# Antibody Fv designs against SUSD2

Target, human Sushi domain-containing protein 2 (SUSD2): RLASAFGDPHFVTFDGTNFTFNGRGEYVLLEAALTDLRVQARAQPGTMSNGTETRGTGLTAVAVQEGNSDVVEVRLANRTGGLEVLLNQEVLSFTEQSWMDLKGMFLSVAAGDRVSIMLASGAGLEVSVQGPFLSVSVLLPEKFLTHTHGLLGTLNNDPTDDFTLHSGRVLPPGTSPQELFLFGANWTVHNASSL

Starting Fv, with each chain numbered sequentially: VH: QVTLVESGGGVVQPGRSLRLSCAFSGFSLSTLANDVGWIRQAPGKGLEWVAEIMYSDEKRYNPALKSRFTISRDNSKNTLYLQMNSLRAEDTAVYFCARDRYYDSSGFAFDIWGQGTTVTVSS VL: DIQMTQSPSFLSASVGDRVSITCKASQGISSYVAWYQQKPGKAPKLLIYDASTLQSGVPDRFSGSGSGTDFTLTISSLQPEDFATYYCQQLHSYPLTFGQGTKLEIK

Co-folded model of the target and the binder:
């Protein structure tokens, strides 16, 4: 099952719910206790080529860890374009080869602007550059059914509960843009939980 | 019913300082999605954006003013402030506070405005 | 900074006329444009946001159009209460710049 986050930022949940959340900070995209999978993203305003800062935000980094795996972060490379990949907070080089077999995951890089991550559970991430921001896709095998939380929703074939807060409270369908901001902000990563 | 009321304007000499206040009622500045800012209008002139403070407490300034003006807020008093230092004659204007629809990226706009407070800088 | 250039600066028209005011951005700003009406001695009033979406409570004779760099505010049948100054504003990038304004006079 596929979910994605892209643009300003626009989210499509595992169950197909669409929403936009113009947050600033770090957010939980996905937590799945089944394999101790955690995916977090950073949202920031963009900078145009002439140096001006945009009002809208988008994703600029994503980090993933599953169980005792290495921690991998993919972020926009500064002003050169493309992506940087960090392993346990240290920048990796792909000049010698376009892939790495890491603890609990496999990485591959295409042309410096697309990173694919395969996790031991069979979960996968694809990260690519989209304008001043990242595009992130998360693919989960069927065994994750009913086991997900976060901005990408509750993978249970019921889109009506995708807006589930950290407390377990569900925002109803037809929630206003202001109330959707509450859902997004509720999934904020605080310093102690940051990957 | 949301209202914004500015205060603190007056006549001051060049080089002096002045602090404007904007009291909010009908909604709380501590609400997660509210950004607020200041816009000014010199006599007979157009609107000029001054500064904005975001729900996250991040601040943005008109580059021409940021060395002299500071935006802040006190959520416990539900009040927005503009500290204006080293005032010049060209700062003479009506200063409006306003609410920004930041929470809705498809609808960015200043949707609620105060009445304004007048600042006159003259020798 | 993104500059917003309004035309015309002054416009004189009769009740019942269709009038248009244009605003040109110095670079692409997608649809992040708002239009405001301001009457003498009063605060501005939001008319249009997102280039074309009418603010609640605004009469439907007001409409907005455009994307990218060229935007238009149209009043389809001018009424006596529409005597005011109109401003566009871009909300795409900081600083959040306004056009210089268009003063609409009713003949």
């Amino acid at each position: 099952r596929l979910a994605s986050a892209f643009g300003d930022p626009h989210f499509v949940t595992f169950d197909g719910t669409n929403f936009t959340f113009n947050g600033r900070g770090e957010y939980v995209l996905l937590e799945a206790a089944l394999t101790d999978l955690r995916v977090q993203a950073r949202a920031q305003p963009g900078t145009m080529s002439n140096g001006t800062e945009t009002r809208g935000t988008g994703l600029t980094a994503v980090a993933v860890q599953e169980g005792n795996s290495d921690v991998v972060e993919v972020r926009l490379a500064n002003r050169t374009g493309g992506l940087e990949v960090l392993l346990n907070q240290e920048v990796l080089s792909f000049t010698e080869q376009s892939w790495m077999d890491l603890k609990g995951m496999f990485l591959s890089v295409a042309a410096g602007d697309r990173v694919s991550i395969m996790l031991a559970s069979g979960a996968g991430l694809e990260v690519s550059v989209q304008g001043p921001f990242l595009s992130v896709s998360v693919l989960l095998p069927e065994k994750f059914l009913t086991h997900t939380h976060g901005l990408l929703g509750t993978l249970n074939n019921d889109p009506t509960d995708d807006f589930t807060l950290h407390s377990g409270r569900v925002l109803p369908p037809g929630t206003s843009p202001q109330e959707l901001f509450l859902f997004g902000a509720n999934w904020t990563v605080h310093n102690a939980s940051s990957l | 019913q949301v209202t914004l009321v500015e205060s603190g304007g007056g006549v001051v000499q060049p080089g002096r300082s002045l602090r404007l206040s904007c009291a909010f009622s009908g909604f709380s500045l501590s609400t997660l999605a509210n950004d607020v800012g200041w816009i000014r209008q010199a006599p007979g002139k157009g609107l000029e954006w001054v500064a904005e403070i975001m729900y996250s407490d991040e601040k943005r300034y008109n580059p021409a003013l940021k060395s002299r003006f500071t935006i802040s807020r006190d959520n416990s008093k539900n009040t927005l402030y503009l500290q204006m230092n080293s005032l010049r004659a060209e700062d003479t204007a009506v200063y409006f506070c306003a609410r920004d629809r930041y929470y809705d990226s498809s609808g960015f706009a200043f949707d609620i405005w105060g009445q304004g407070t007048t600042v006159t800088v003259s020798s | 900074d993104i500059q917003m250039t309004q035309s015309p600066s002054f416009l004189s028209a009769s009740v019942g006329d269709r009038v248009s005011i244009t605003c040109k951005a110095s670079q692409g700003i997608s649809s992040y444009v708002a239009w405001y009406q301001q009457k003498p001695g009063k605060a501005p009033k939001l008319l249009i946001y997102d280039a074309s979406t009418l603010q609640s409570g605004v009469p439907d004779r007001f409409s907005g159009s455009g994307s990218g760099t060229d935007f238009t505010l149209t009043i389809s049948s001018l009424q006596p209460e529409d005597f005011a100054t109109y401003y566009c504003q871009q909300l795409h990038s900081y600083p959040l710049t306004f056009g210089q304004g268009t003063k609409l006079e009713i003949k």

All structures and outcomes here are computed predictions, not laboratory measurements.

## The heavy CDR2 loop

For predicted binding, mutating heavy serine 56 to asparagine is highly beneficial. The serine only grazes target Arg24, whereas the asparagine hydrogen bonds to its backbone, and neighboring heavy Tyr55 gains a hydrogen bond to target Tyr27. The longer amide side chain probably helps by reaching the target more easily. This design becomes the running best.

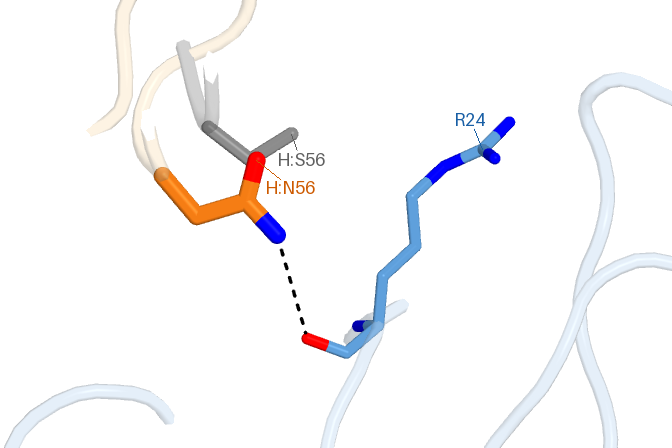
Heavy serine 56 to asparagine beside target Arg24, with the old side chain gray, the new one orange and the target blue. Here and below, any dashes link polar atoms that lie close in one sampled model; only those that persist from model to model count as bonds in the text.

For the variant with heavy glutamate 58 to tyrosine and heavy arginine 60 to phenylalanine, predicted affinity falls sharply relative to the running best. Heavy Glu58 has little contact with the target, while heavy Arg60 forms a salt bridge with target Glu53 despite lying near the like charge of target Arg24. Losing that bridge may be costly, but neither new ring can be placed reliably, and the two effects cannot be separated. Both mutations are dropped.

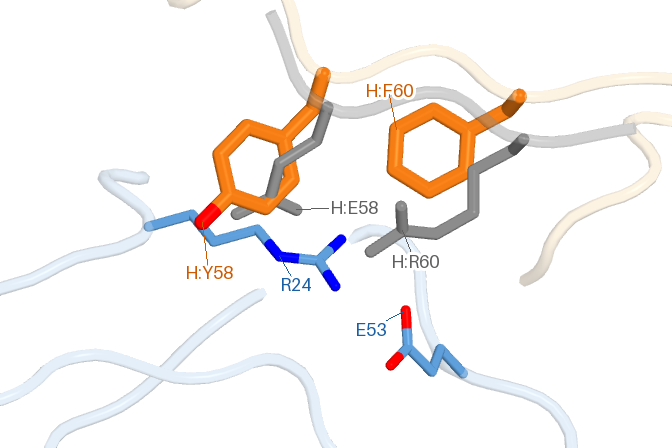
Heavy glutamate 58 to tyrosine and arginine 60 to phenylalanine, with target Arg24 and Glu53.

## Heavy CDR1 and the contacts around target Arg55

Consider heavy asparagine 34 to threonine with light tyrosine 94 to glutamate. Predicted affinity is lowered, and neither is kept. Heavy position 34 has no stable target contact in either form. Light Glu94 preserves the backbone hydrogen bond to target Glu53 and trades a hydrogen bond to target Arg55 for a salt bridge, but no longer packs against Glu53. Replacing a ring with an acid beside another acid may explain the loss, although the heavy mutation could contribute.

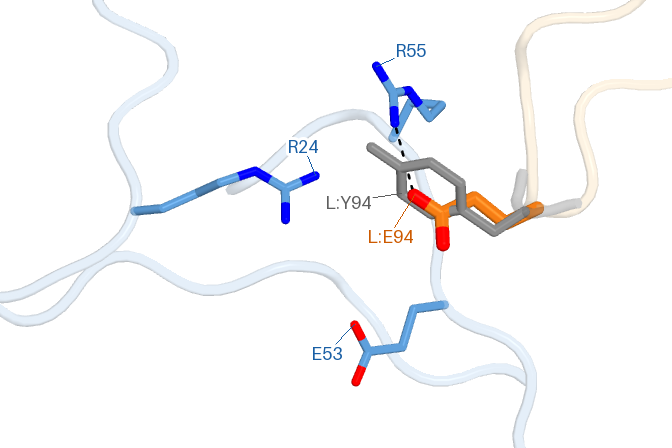
Light tyrosine 94 to glutamate, with target Arg24, Glu53 and Arg55.

Checked in silico, heavy asparagine 34 to glutamine with heavy phenylalanine 108 to tryptophan looks like a wash. The glutamine just reaches target Gln178. In CDR3, the tryptophan covers target Gly56 as well as Arg55, while heavy Tyr102 and Ser105 lose contacts with target Asn22 and find others. These changes may offset each other, and the pair is left behind.

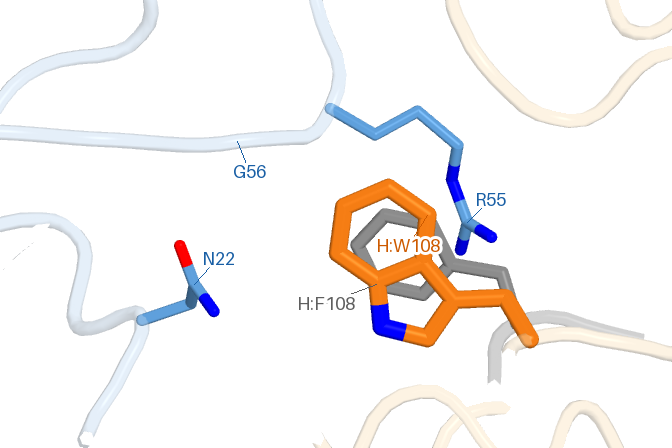
Heavy phenylalanine 108 to tryptophan, with target Asn22, Arg55 and Gly56.

Should the binder carry heavy alanine 33 to glycine and heavy asparagine 34 to tyrosine, its affinity is expected to rise slightly. The glycine gives up most of alanine's contact with target Phe181, but the tyrosine packs against and hydrogen bonds to target Gln178, where asparagine has no steady hold. Heavy Leu32 also settles against target Phe181 and Leu182, and heavy Asp35 gains a salt bridge to target Arg55. A closer fit to the target helix is a plausible reason, though neither mutation can be credited alone. Both join the running best.

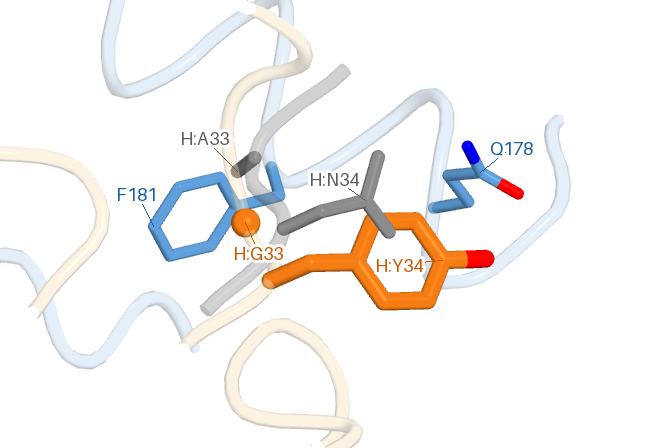
Heavy alanine 33 to glycine and asparagine 34 to tyrosine, with target Gln178 and Phe181.

Heavy glutamate 52 to aspartate is worth a look, because it hardly moves predicted binding. The shorter acid loses the salt bridge to target Arg55, while the heavy Arg101 backbone gains a hydrogen bond to that residue. This particular bridge therefore seems dispensable. The glutamate stays.

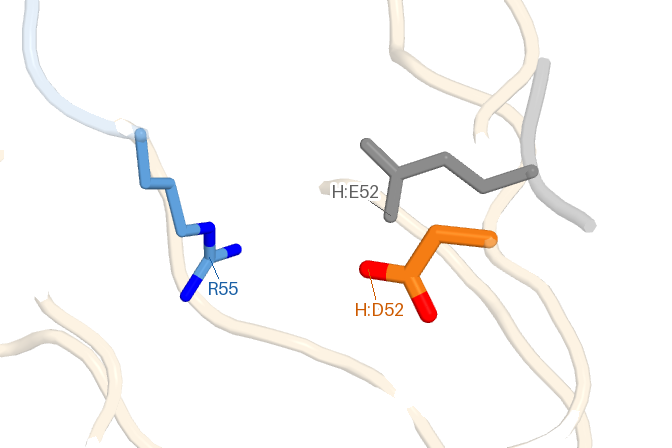
Heavy glutamate 52 to aspartate, with target Arg55.

## The heavy and light CDR3 loops

For modelled binding, heavy phenylalanine 108 to lysine is inconsequential. Packing against target Arg55 gives way to a hydrogen bond with target Asn22, which may be a roughly even exchange. The lysine is not adopted.

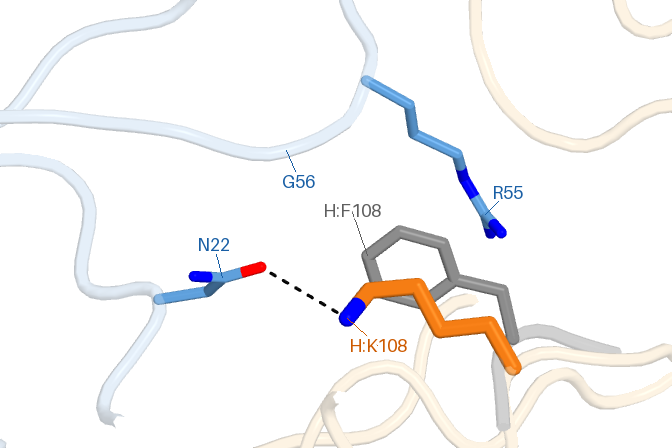
Heavy phenylalanine 108 to lysine, with target Asn22, Arg55 and Gly56.

For the heavy phenylalanine 108 to tyrosine variant, predicted affinity stays level. The ring still rests on target Arg55 and adds a hydrogen bond to target Asn22. Contacts shift elsewhere, including loss of the hydrogen bond between heavy Tyr34 and target Gln178, perhaps cancelling any benefit. The running best is unchanged.

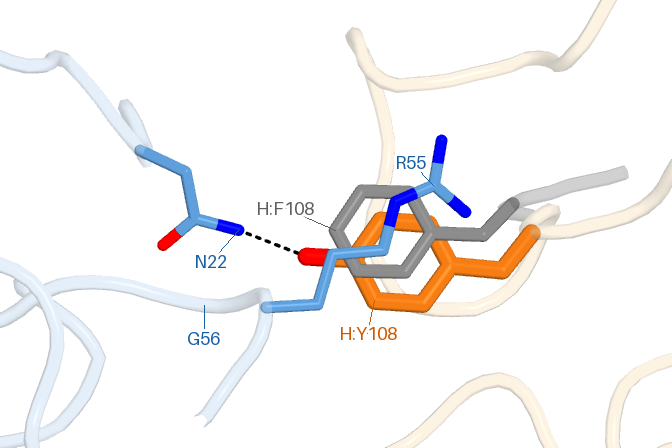
Heavy phenylalanine 108 to tyrosine, with target Asn22, Arg55 and Gly56.

Consider heavy phenylalanine 108 to tryptophan, now on its own. Relative to the running best, computed affinity is slightly raised. The larger ring again extends from target Arg55 onto Gly56, whose lack of a side chain may let it lie close. Hydrogen bonds from heavy Tyr55, Asn56 and Tyr102 are lost, which may limit the gain. So small a benefit could have been masked in the earlier design with heavy Gln34. The tryptophan is carried forward.

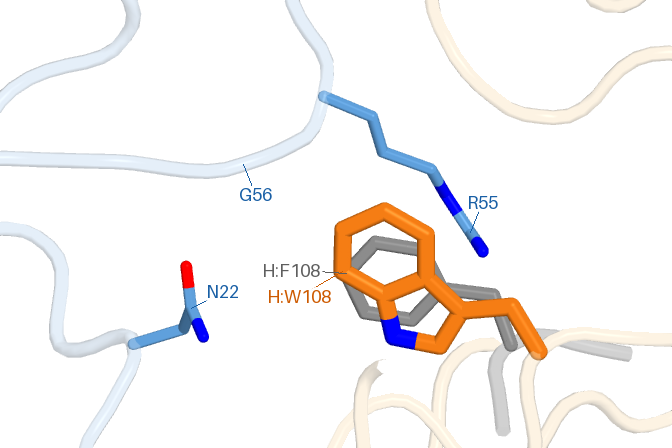
Heavy phenylalanine 108 to tryptophan, with target Asn22, Arg55 and Gly56.

Checked in silico, light leucine 96 to histidine looks like neither an upgrade nor a downgrade. Both side chains lie against target Arg55, suggesting that the polar ring adds little to what leucine provides. The leucine remains.

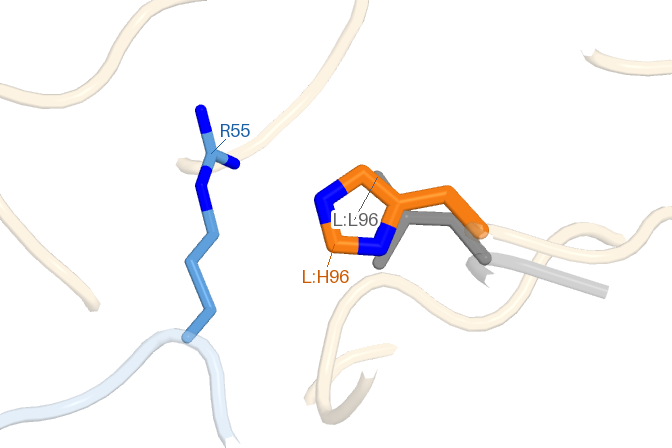
Light leucine 96 to histidine, with target Arg55.

## Target Arg24 and the helix around Phe181

Should the binder carry heavy methionine 54 to tryptophan, its affinity is predicted to rise. Methionine packs against target Arg24, while tryptophan spans both Arg24 and Pro45. Aromatic faces suit arginine and proline, so the broader coverage is a likely cause. Nearby, heavy Asp35 switches its salt bridge from target Arg55 to Arg24, and heavy Glu52 loses its bridge. This design becomes the running best.

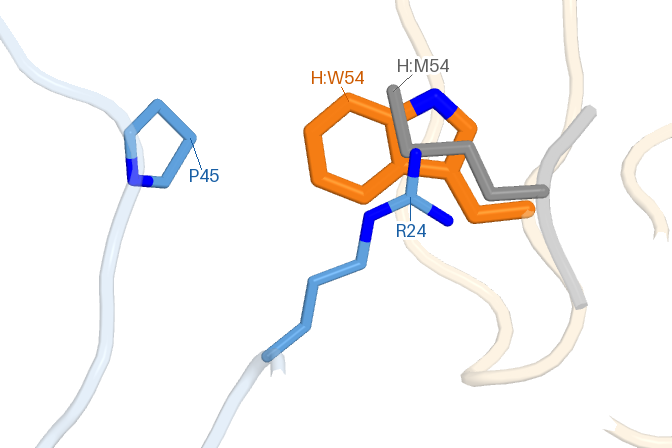
Heavy methionine 54 to tryptophan, with target Arg24 and Pro45.

Heavy tyrosine 103 to threonine is worth a look, because it leaves predicted binding about the same. Threonine loses contact with target Pro177 but still meets Gln178 and Phe181, so a large ring appears unnecessary here. The mutation is not kept.

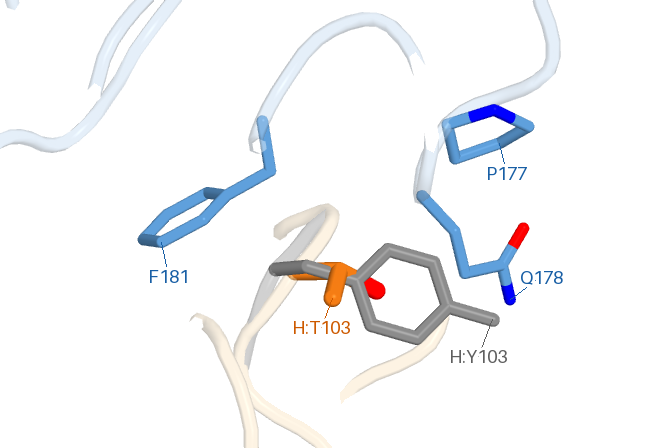
Heavy tyrosine 103 to threonine, with target Pro177, Gln178 and Phe181.

For predicted binding, heavy tyrosine 55 to histidine is harmful. Tyrosine lies against target Arg24 and Phe181, whereas histidine merely brushes Arg24. The smaller, more polar ring probably cannot span the target's loop and helix. The salt bridge from heavy Glu52 to target Arg55 returns without rescuing the design, and the tyrosine stays.

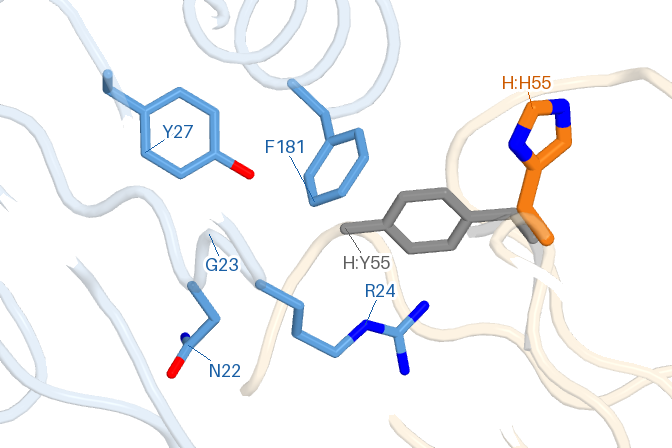
Heavy tyrosine 55 to histidine, with target Asn22, Gly23, Arg24, Tyr27 and Phe181.

For the heavy asparagine 56 to glutamine variant, modelled affinity holds level. In the running best, asparagine now only skims target Arg24, while glutamine packs against it and hydrogen bonds to its backbone and side chain. However, heavy Trp54 loses its packing with target Pro45, and heavy Tyr55 with target Arg24, possibly balancing the gain. The asparagine is retained.

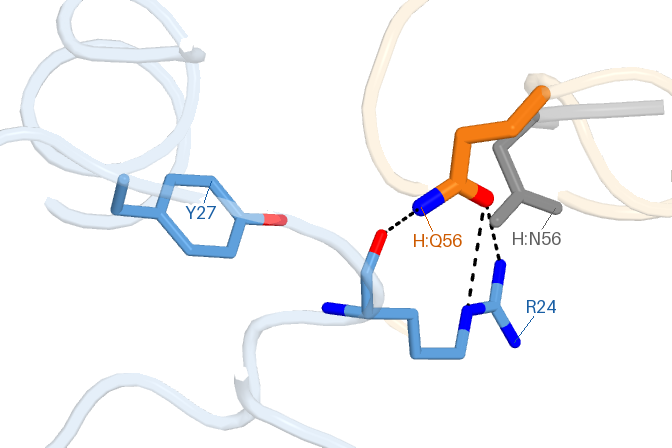
Heavy asparagine 56 to glutamine, with target Arg24 and Tyr27.

## The whole interface

The best design overall carries five heavy mutations: alanine 33 to glycine, asparagine 34 to tyrosine, methionine 54 to tryptophan, serine 56 to asparagine and phenylalanine 108 to tryptophan. Its interface is modelled with confidence, and its predicted binding is far better than that of the starting Fv.

Its sequence: VH: QVTLVESGGGVVQPGRSLRLSCAFSGFSLSTLGYDVGWIRQAPGKGLEWVAEIWYNDEKRYNPALKSRFTISRDNSKNTLYLQMNSLRAEDTAVYFCARDRYYDSSGWAFDIWGQGTTVTVSS VL: DIQMTQSPSFLSASVGDRVSITCKASQGISSYVAWYQQKPGKAPKLLIYDASTLQSGVPDRFSGSGSGTDFTLTISSLQPEDFATYYCQQLHSYPLTFGQGTKLEIK

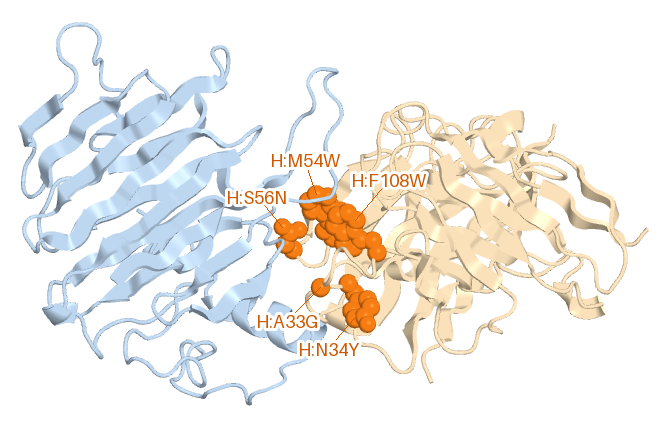
The final complex, with the target pale blue, the binder pale orange and side chains that differ from the start as orange spheres.

Around target Arg24, the predictions favor large aromatics at heavy 54 and 55, reaching target Pro45 and Phe181, and an amide at heavy 56, where asparagine and glutamine do about equally well. Along the target helix, they slightly favor heavy Gly33 and Tyr34 as a pair, while heavy 103 accepts tyrosine or threonine.

Target Arg55 is held by a salt bridge from heavy Asp100 and by the rings of heavy Tyr102, heavy Trp108 and light Tyr94. Heavy 108 is tolerant, with a slight edge for tryptophan, and heavy 52 and light 96 accept the alternatives tried.

The predictions argue against histidine at heavy 55. They also favor keeping heavy Arg60 and light Tyr94 against target Glu53. That evidence comes from paired mutations, so the combinations to avoid are aromatics at both heavy 58 and 60, and glutamate at light 94 with threonine at heavy 34.